# Antibody Fv substitutions against an ArnR1-like protein

The target was an ArnR1-like winged helix-turn-helix domain-containing protein from the TACK group.

Target sequence: MVDAMERRTRYDIYSDILETILRKGVSGITRISYGANLPVDRAKRAVAFLAERCLVKEEEYGGTRGYRLTARGGEFLQALKTVKKYLDSGLEE

Starting Fv, numbered sequentially along each chain: VH: QVQLVQSGAEVRKPGASVTVSCKTSGYTSPHDRLVWVRQAPGQGLEWMGVINPLTGFSYFAQKFKGRVTLTRDTSTSTVFMELSSLRSDDTAIYYCARFIDGYPLLDGDEYDDFWGQGTLVTVSS VL: DIVMTQSPLSLPVTPGEAASISCRSSQSLLFDEGNDYLDWYLQKPGQSPQLLIYLASNRATGVPHRFSGSGSGTEFTLKISRVEAEDVGVYYCMQDLSEDTFGQGTKVEIK

This is the structural model for those sequences.
């Protein structure tokens, strides 16, 4: 596989990003890249998508750019976890 | 100054539940997270989970998923950790802790952490 | 999970001597522009843990200069240049790159 990443759906990737921000608080792109196991350029595009939908919020502190989880982003993360639970049922019990 | 004050020691029987509270005072930031760490007697530290005290969203270490619940009451600046289906190996001191400034993204004052005083939970028959 | 391994687990010292504690991680903690996501904590007897060193080498607020951290990647060292009686306790390294995990602790005590 050219991409060494597991075969995640787009929504699995969003869930991993949002969980990283939930666990670590305000996070920059490189911490998000690590936490979601994505190359930096892919993490940037995914985070831009999430920011456009107000699921994360970009903030600047001391010239450094960070992203925090919004209430909408947290709700979205919980919805993704719920969907995943149903899709995993009966497959790996 | 930031302070975290936890509820008092608890004794429970196996199979019961316990709730430990953690009240924060002083400086508060929407970027903060409140973590829970426990320490069994004579053992090291074990991370349990994290909650954003403003939004209430939480994440749990996989070991505790299904048994731990974190909630908060924003009006009192208090977070609650409930651990259910207690076993004797859940006997530990439970700490809440808070980090105000984030690595290396936030330009705050010097990096600090703040810890509650710990709450001993004893599970015995 | 990233495993953190400390050595020694017990370190008896004479006041005024230097002390050195090692911490090894199962994966590199070096990430984003040269930061190593490794912290050191001290838990004095009967107290909550307190941060000593963050990002491998930076002293937290109020930490005496006799404490210093070094290392990068998978190997890190905490040094106390001249141990004082108040430095007794258990020292933990912790990685902050993924889900926080702690080393086993190193008990420093006066011999």
């Amino acid at each position: 596989m050219v991409d060494a990443m597991e075969r995640r759906t787009r929504y699995d990737i969003y869930s991993d990003i949002l969980e990283t921000i939930l666990r670590k608080g305000v996070s920059g792109i490189t911490r998000i890249s690590y936490g979601a196991n994505l190359p930096v350029d892919r993490a940037k595009r995914a985070v831009a998508f999430l920011a456009e939908r107000c699921l994360v919020k970009e903030e600047e502190y001391g010239g450094t750019r960070g992203y925090r989880l919004t209430a909408r982003g947290g709700e979205f993360l919980q919805a993704l976890k719920t969907v995943k639970k149903y899709l995993d049922s009966g497959l790996e019990e | 100054q930031v302070q975290l004050v936890q509820s008092g020691a608890e004794v429970r029987k196996p199979g019961a539940s316990v709730t430990v509270s953690c009240k924060t005072s002083g400086y508060t930031s929407p970027h903060d997270r409140l973590v829970w760490v426990r320490q069994a007697p004579g053992q090291g530290l074990e991370w349990m989970g994290v909650i954003n005290p403003l939004t209430g969203f939480s994440y749990f270490a996989q070991k505790f998923k299904g048994r731990v619940t974190l909630t908060r009451d924003t009006s009192t600046s208090t977070v609650f950790m409930e651990l259910s289906s207690l076993r004797s190996d859940d006997t530990a001191i439970y700490y809440c802790a808070r980090f105000i400034d984030g690595y290396p993204l936030l330009d705050g004052d010097e990096y600090d952490d703040f810890w509650g005083q710990g709450t001993l939970v004893t599970v015995s028959s | 999970d990233i495993v953190m391994t400390q050595s020694p687990l017990s370190l008896p010292v004479t006041p005024g001597e230097a002390a050195s504690i090692s911490c090894r991680s199962s994966q590199s903690l070096l990430f984003d522009e040269g930061n190593d996501y490794l912290d050191w904590y001290l838990q004095k007897p009967g107290q909550s843990p307190q941060l000593l060193i963050y990002l491998a080498s930076n002293r937290a607020t109020g930490v005496p200069h006799r404490f210093s951290g070094s290392g990068s990647g998978t190997e890190f060292t905490l040094k106390i240049s001249r141990v004082e009686a108040e430095d007794v306790g258990v020292y933990y390294c912790m990685q902050d790159l993924s889900e926080d995990t702690f080393g086993q602790g190193t008990k420093v005590e006066i011999k």

All structures and binding outcomes here came from a predictive model, not from measurement.

## CDR-L1, CDR-L3 and CDR-H3

After VL Tyr37Val/Ser98Phe, the binder was predicted to hold the target more loosely than the starting design. Tyr37 in CDR-L1 had rested against target Arg31, and the backbone of Ser98 in CDR-L3 had hydrogen-bonded to target Lys24. The candidate could not be placed reliably, leaving lost packing at 37 and crowding at 98 both plausible.

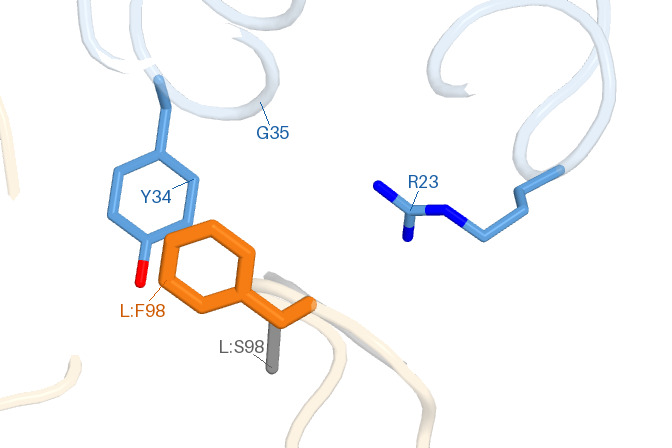
VL Ser98Phe overlaid on the earlier pose near target Arg23, Tyr34 and Gly35, with the old side chain gray, the new one orange and target residues blue. These views use one predicted model apiece and draw its polar contacts as dashes; some don't hold up in repeat predictions, and the text doesn't count them.

Predicted affinity also declined with VH Pro104Thr/Leu106Ile. In CDR-H3, Pro104 had only grazed target Thr64, and Leu106 had made no lasting contact. The new binding geometry was uncertain, and the old contacts did not explain the decline.

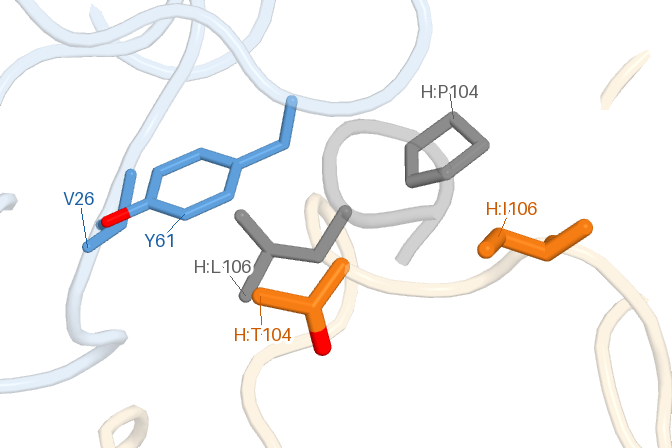
VH Pro104Thr/Leu106Ile overlaid on the earlier pose near target Val26 and Tyr61.

Per the model, VH Pro104Ile with VL Ser98Pro probably lowered affinity. No dependable pose emerged. Proline restricts the backbone and may have disturbed the hydrogen bond from VL 98 to target Lys24, although Ile104 could have contributed too.

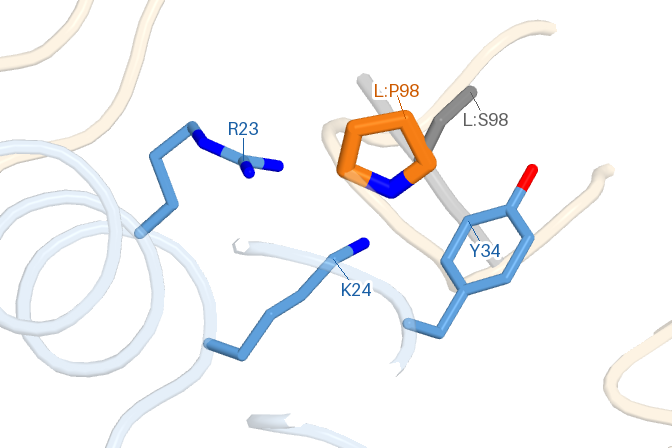
VL Ser98Pro overlaid on the earlier pose near target Arg23, Lys24 and Tyr34.

## CDR-H2 and its neighbouring loops

In the VH Phe57Ala/Gly108Phe candidate, the modelled hold was stronger, and it became the current lead. Phe57 in CDR-H2 had lain against target Gly74, Glu75 and Gln78, whereas Ala57 met target Leu22. VH Arg33 gained packing on target Arg23, and the VH Ser58 backbone gained a hydrogen bond to target Lys81. Removing the ring may have let the loop settle closer. Position 108 in CDR-H3 made no consistent contact before or after, but an indirect effect could not be excluded.

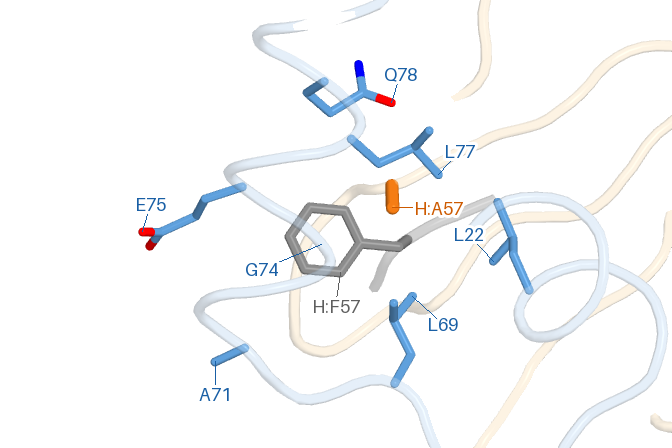
VH Phe57Ala near target Leu22, Gly74, Glu75 and Gln78.

After VH Asp101Tyr, the binder was expected to hold far more loosely than the current lead. Asp101 in CDR-H3 had just brushed target Lys24, Gly25 and Val26, and the candidate had no trustworthy placement. Tyrosine may have been too bulky there, or the negative charge near the lysine may have mattered.

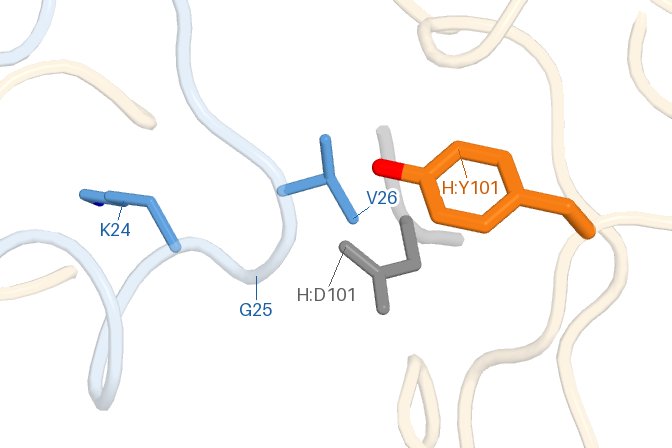
VH Asp101Tyr overlaid on the earlier pose near target Lys24, Gly25 and Val26.

Computed affinity fell sharply with VH Ser58Ala/Leu106Glu. Ala58 kept the backbone hydrogen bond to target Lys81. In the current lead, Leu106 lay against target Val26 and Tyr61, but Glu106 retained only Tyr61. Burying a charge against this hydrophobic patch was a likely cost, though neither substitution was tested alone.

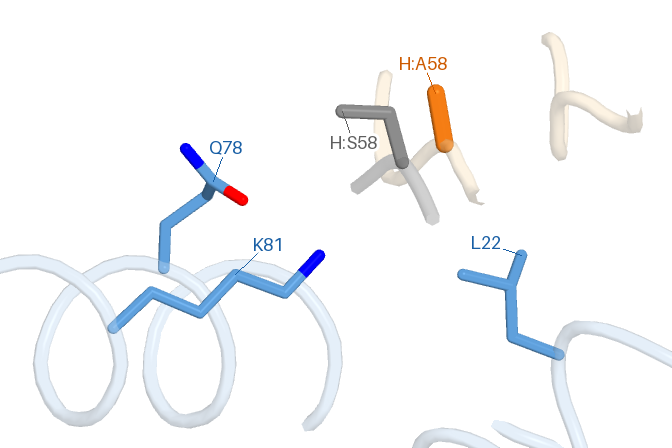
VH Ser58Ala near target Leu22, Gln78 and Lys81.

The model indicated that VH Tyr59Lys with VL Tyr37Gln probably cut affinity greatly. Tyr59 in CDR-H2 had leaned on target Glu19 and Arg23, and Tyr37 on target Arg31; the candidate's pose was unresolved. Aromatic rings pack well along arginine side chains, and both were gone. Lys59 may also have been repelled by Arg23.

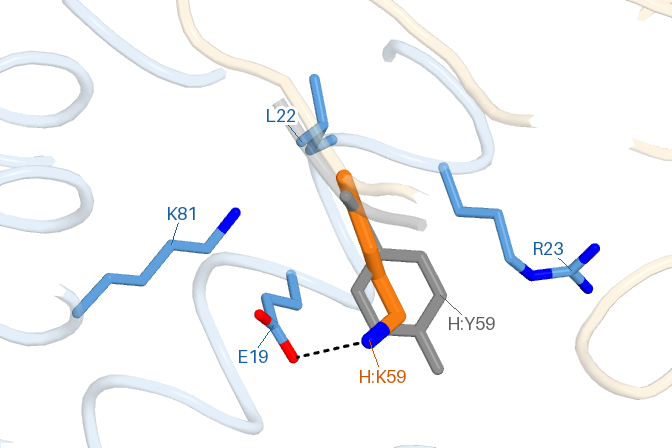
VH Tyr59Lys near target Glu19, Leu22, Arg23 and Lys81.

## Around target Lys24, Val26 and Arg31

In the VL Ser98His/Glu99Ser candidate, the predicted hold was weaker. His98 kept the backbone bond to target Lys24 and added packing on target Tyr34, while position 99 still only skimmed target Arg23. However, VH Val50 lost target Arg23 and VH Thr55 lost target Gly74. The larger histidine may have shifted the Fv, or the removed negative charge may have been useful.

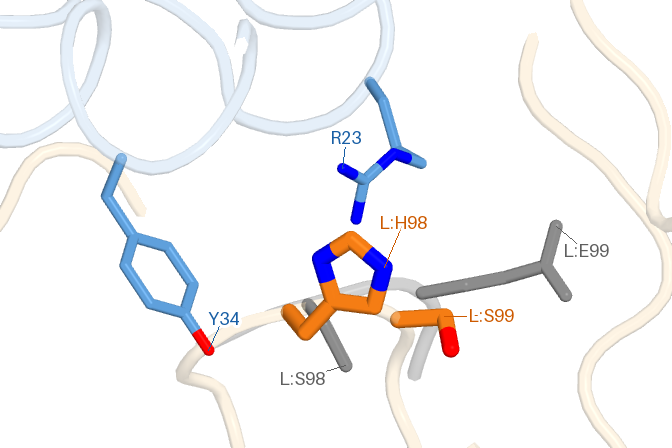
VL Ser98His/Glu99Ser near target Arg23 and Tyr34.

After VL Phe31Trp/Asp100Glu, the binder was modelled as holding more loosely. Trp31 in CDR-L1 preserved packing on target Thr30 and Tyr34 and added a hydrogen bond to the Thr30 backbone. Glu100 in CDR-L3 kept the salt bridge to target Lys24.

Elsewhere, VH Tyr103 gained target Gly28 and VL Glu99 gained target Arg23, but VH Arg33, Thr55 and Leu105 lost packing on target Arg23, Gly74 and Ser27, respectively. Arg33 also came close to the like-charged Lys24. The larger side chains apparently displaced more than they added.

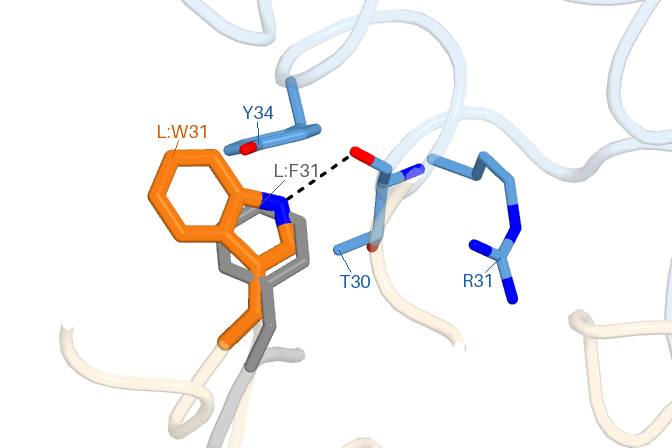
VL Phe31Trp near target Thr30, Arg31 and Tyr34.

Predicted affinity dropped steeply with VH Leu105Phe and VL Asp100Pro. Leu105 in CDR-H3 had nestled against target Val26, Ser27, Gly28 and Thr64, and Asp100 had paired with target Lys24. No reliable complex was obtained. Proline could not supply that salt bridge, and phenylalanine may have fitted the leucine's site poorly.

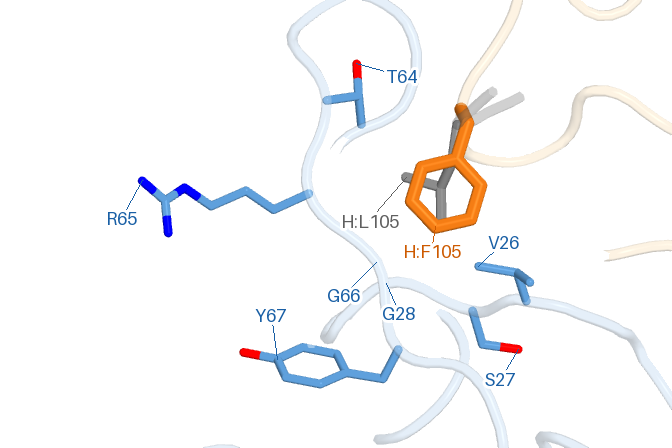
VH Leu105Phe near target Val26, Ser27, Gly28 and Thr64.

By the model's estimate, VH Gly102Asp with VL Asp100Gly probably lowered affinity severely. Gly102 in CDR-H3 had lightly touched target Lys24 and Val26, and the new arrangement remained uncertain. The acid at VL 100 was again missing, and one added at VH 102 evidently did not compensate; it may itself have strained the loop.

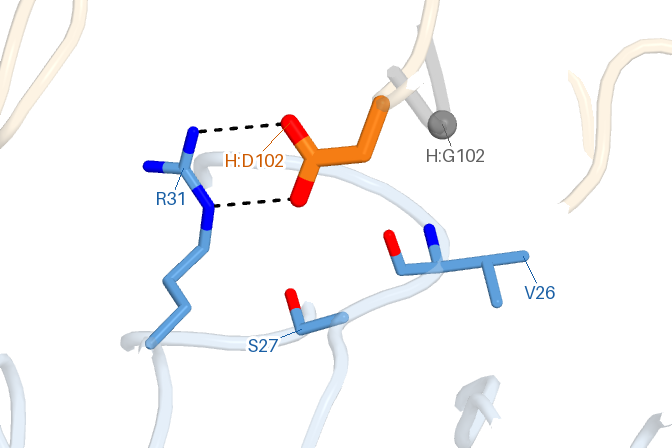
VH Gly102Asp near target Val26, Ser27 and Arg31.

In the candidate combining VH Leu105Phe and VL Asp96Glu, the computed hold was much weaker. Asp96 in CDR-L3 had engaged target Lys24 and Arg31 through both salt bridges and backbone hydrogen bonds. The pose was again unresolved. Glutamate kept the charge but may have overreached, although Phe105, now present in a second steep decline, was equally suspect.

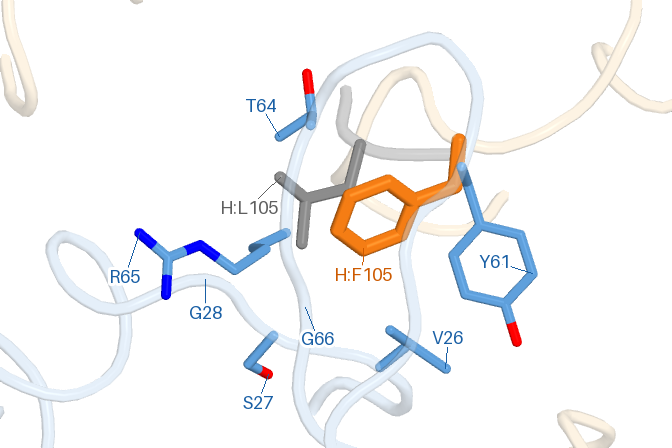
VH Leu105Phe near target Val26, Ser27, Gly28, Tyr61 and Thr64.

## CDR-H1 and target Arg23 to Gly25

After VH Arg33Glu, the binder was predicted to hold far more loosely. Arg33 in CDR-H1 had packed against target Arg23 and Lys24 and hydrogen-bonded to their backbone; the candidate had no credible placement. An acid might seem suited to these basic residues, but glutamate cannot donate hydrogen bonds to backbone carbonyls, which was probably arginine's role.

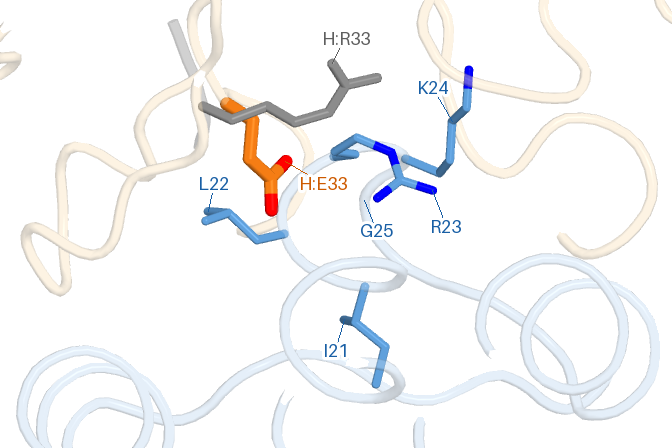
VH Arg33Glu near target Leu22, Arg23, Lys24 and Gly25.

Modelled affinity declined with VH Arg33Tyr/Gly56Pro. Tyr33 lay against target Leu22 and Gly25 without arginine's hydrogen bonds, while position 56 in CDR-H2 remained at the fringe of target Gln78. VH Leu105 lost target Ser27, VH Leu106 lost target Tyr61, and VL Asp96 lost its salt bridge to target Arg31. This again suggested that Arg33 anchored the pose, though the proline's effect was not separated.

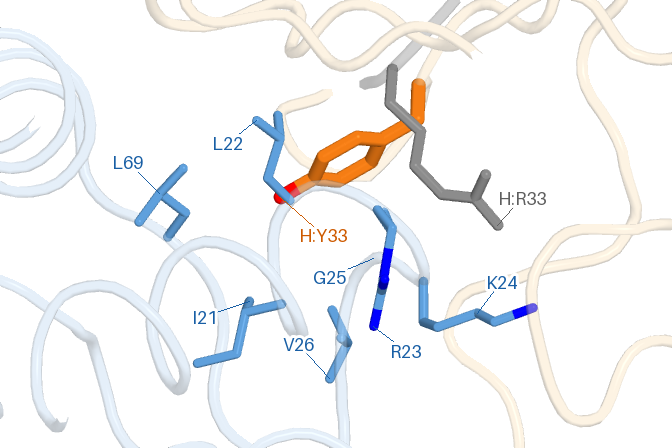
VH Arg33Tyr near target Leu22, Arg23, Lys24 and Gly25.

## The light-chain loops and the CDR-H3 tip

Per the model, VH Leu106Phe with VL Tyr37Ala probably reduced affinity. Phe106 gave up leucine's packing on target Val26 and only grazed target Tyr61, while Ala37 scarcely reached target Arg31. VH Thr55, VH Leu105 and VL Phe31 also lost target Gly74, Ser27 and Thr30, respectively. Both substitutions seemed to loosen the fit.

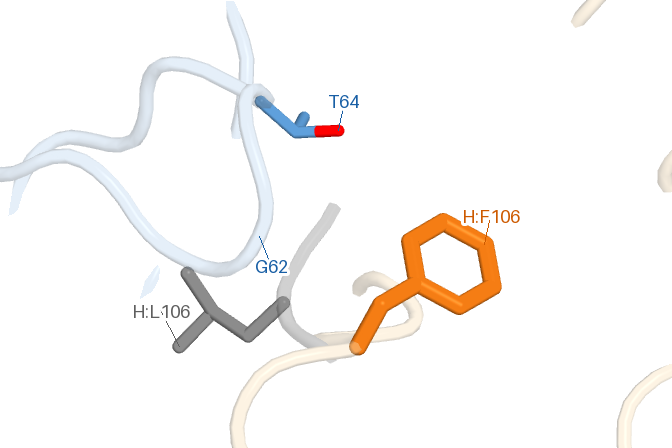
VH Leu106Phe near target Gly62 and Thr64, with the old binder overlaid on the new pose.

In the VL Phe31Leu candidate, the predicted hold was stronger, making it the current lead. Leucine kept the packing on target Thr30 and Tyr34 and extended it to target Arg31, although VH Thr55 lost target Gly74. The smaller, branched side chain probably fitted this helix surface better than a flat ring.

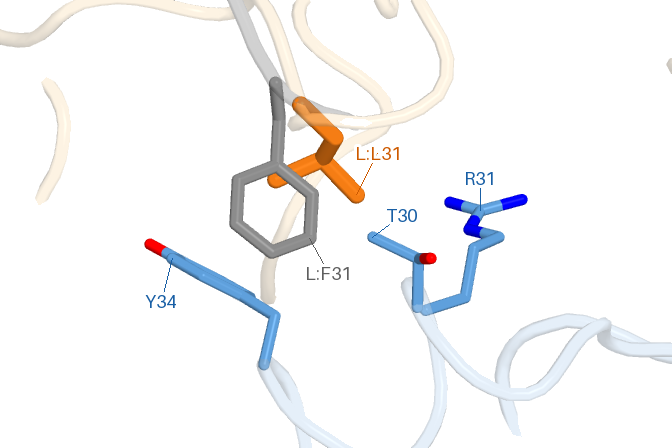
VL Phe31Leu near target Thr30, Arg31 and Tyr34.

After VH Pro104Ser with VL Ser98Gly, the binder was expected to hold more tightly still, and both were carried forward. Ser104 lightly touched target Arg31, where proline had no stable contact, and Gly98 kept the backbone bond to target Lys24. VH Asp101 gained packing on target Val26, while VH Arg33 lost packing on target Arg23 and VH Leu105 lost target Gly28 and Thr64. These contacts did not clearly explain the gain; smaller, more flexible residues may have eased either loop.

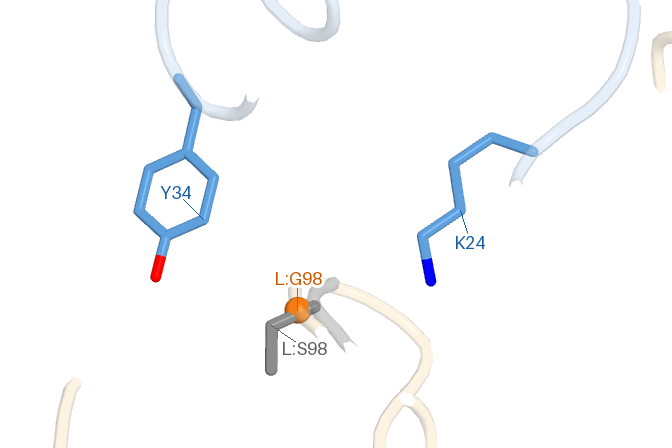
VL Ser98Gly near target Lys24 and Tyr34.

Computed affinity was about unchanged with VL Glu99Asp, so the current lead stood. Glu99 had skimmed target Arg23 and Lys24, whereas Asp99 formed a salt bridge with Arg23. VH Leu105 lost target Ser27 and VH Leu106 lost target Tyr61, perhaps cancelling the benefit.

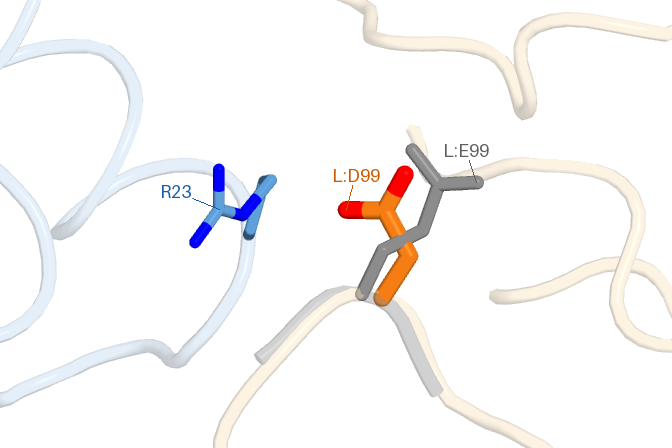
VL Glu99Asp near target Arg23.

## The whole interface

The best design carried VH Phe57Ala/Pro104Ser/Gly108Phe and VL Phe31Leu/Ser98Gly. It was predicted to bind far better than the starting Fv, with a confidently modelled interface.

Final sequence: VH: QVQLVQSGAEVRKPGASVTVSCKTSGYTSPHDRLVWVRQAPGQGLEWMGVINPLTGASYFAQKFKGRVTLTRDTSTSTVFMELSSLRSDDTAIYYCARFIDGYSLLDFDEYDDFWGQGTLVTVSS VL: DIVMTQSPLSLPVTPGEAASISCRSSQSLLLDEGNDYLDWYLQKPGQSPQLLIYLASNRATGVPHRFSGSGSGTEFTLKISRVEAEDVGVYYCMQDLGEDTFGQGTKVEIK

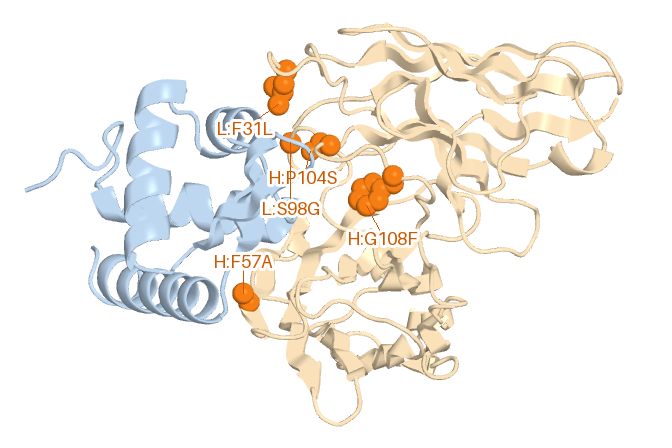
The final complex, with the target pale blue, the binder pale orange and side chains that differ from the start as orange spheres.

The predictions favored aspartates at VL 96 and VL 100 around target Lys24, with Asp96 also engaging target Arg31. They favored arginine at VH 33, bonding to the target backbone at Arg23, and a small acid over tyrosine at VH 101.

For packing, they favored tyrosines at VH 59 and VL 37 against target Arg23 and Arg31, leucines at VH 105 and 106 on the target's Val26 and Tyr61 patch, and leucine at VL 31 beside target Thr30, Arg31 and Tyr34. Small residues appeared to suit VH 57, VH 104 and VL 98. Most of these preferences rested on paired substitutions; only those at VH 33, VH 101 and VL 31 were supported by single changes.

The predictions argued against removing the acids at target Lys24, placing an acid at VH 33 or 106, and adding bulk to CDR-H3 or CDR-L3 where they met the target. A new hydrogen bond or salt bridge brought no predicted advantage in itself when packing was lost elsewhere.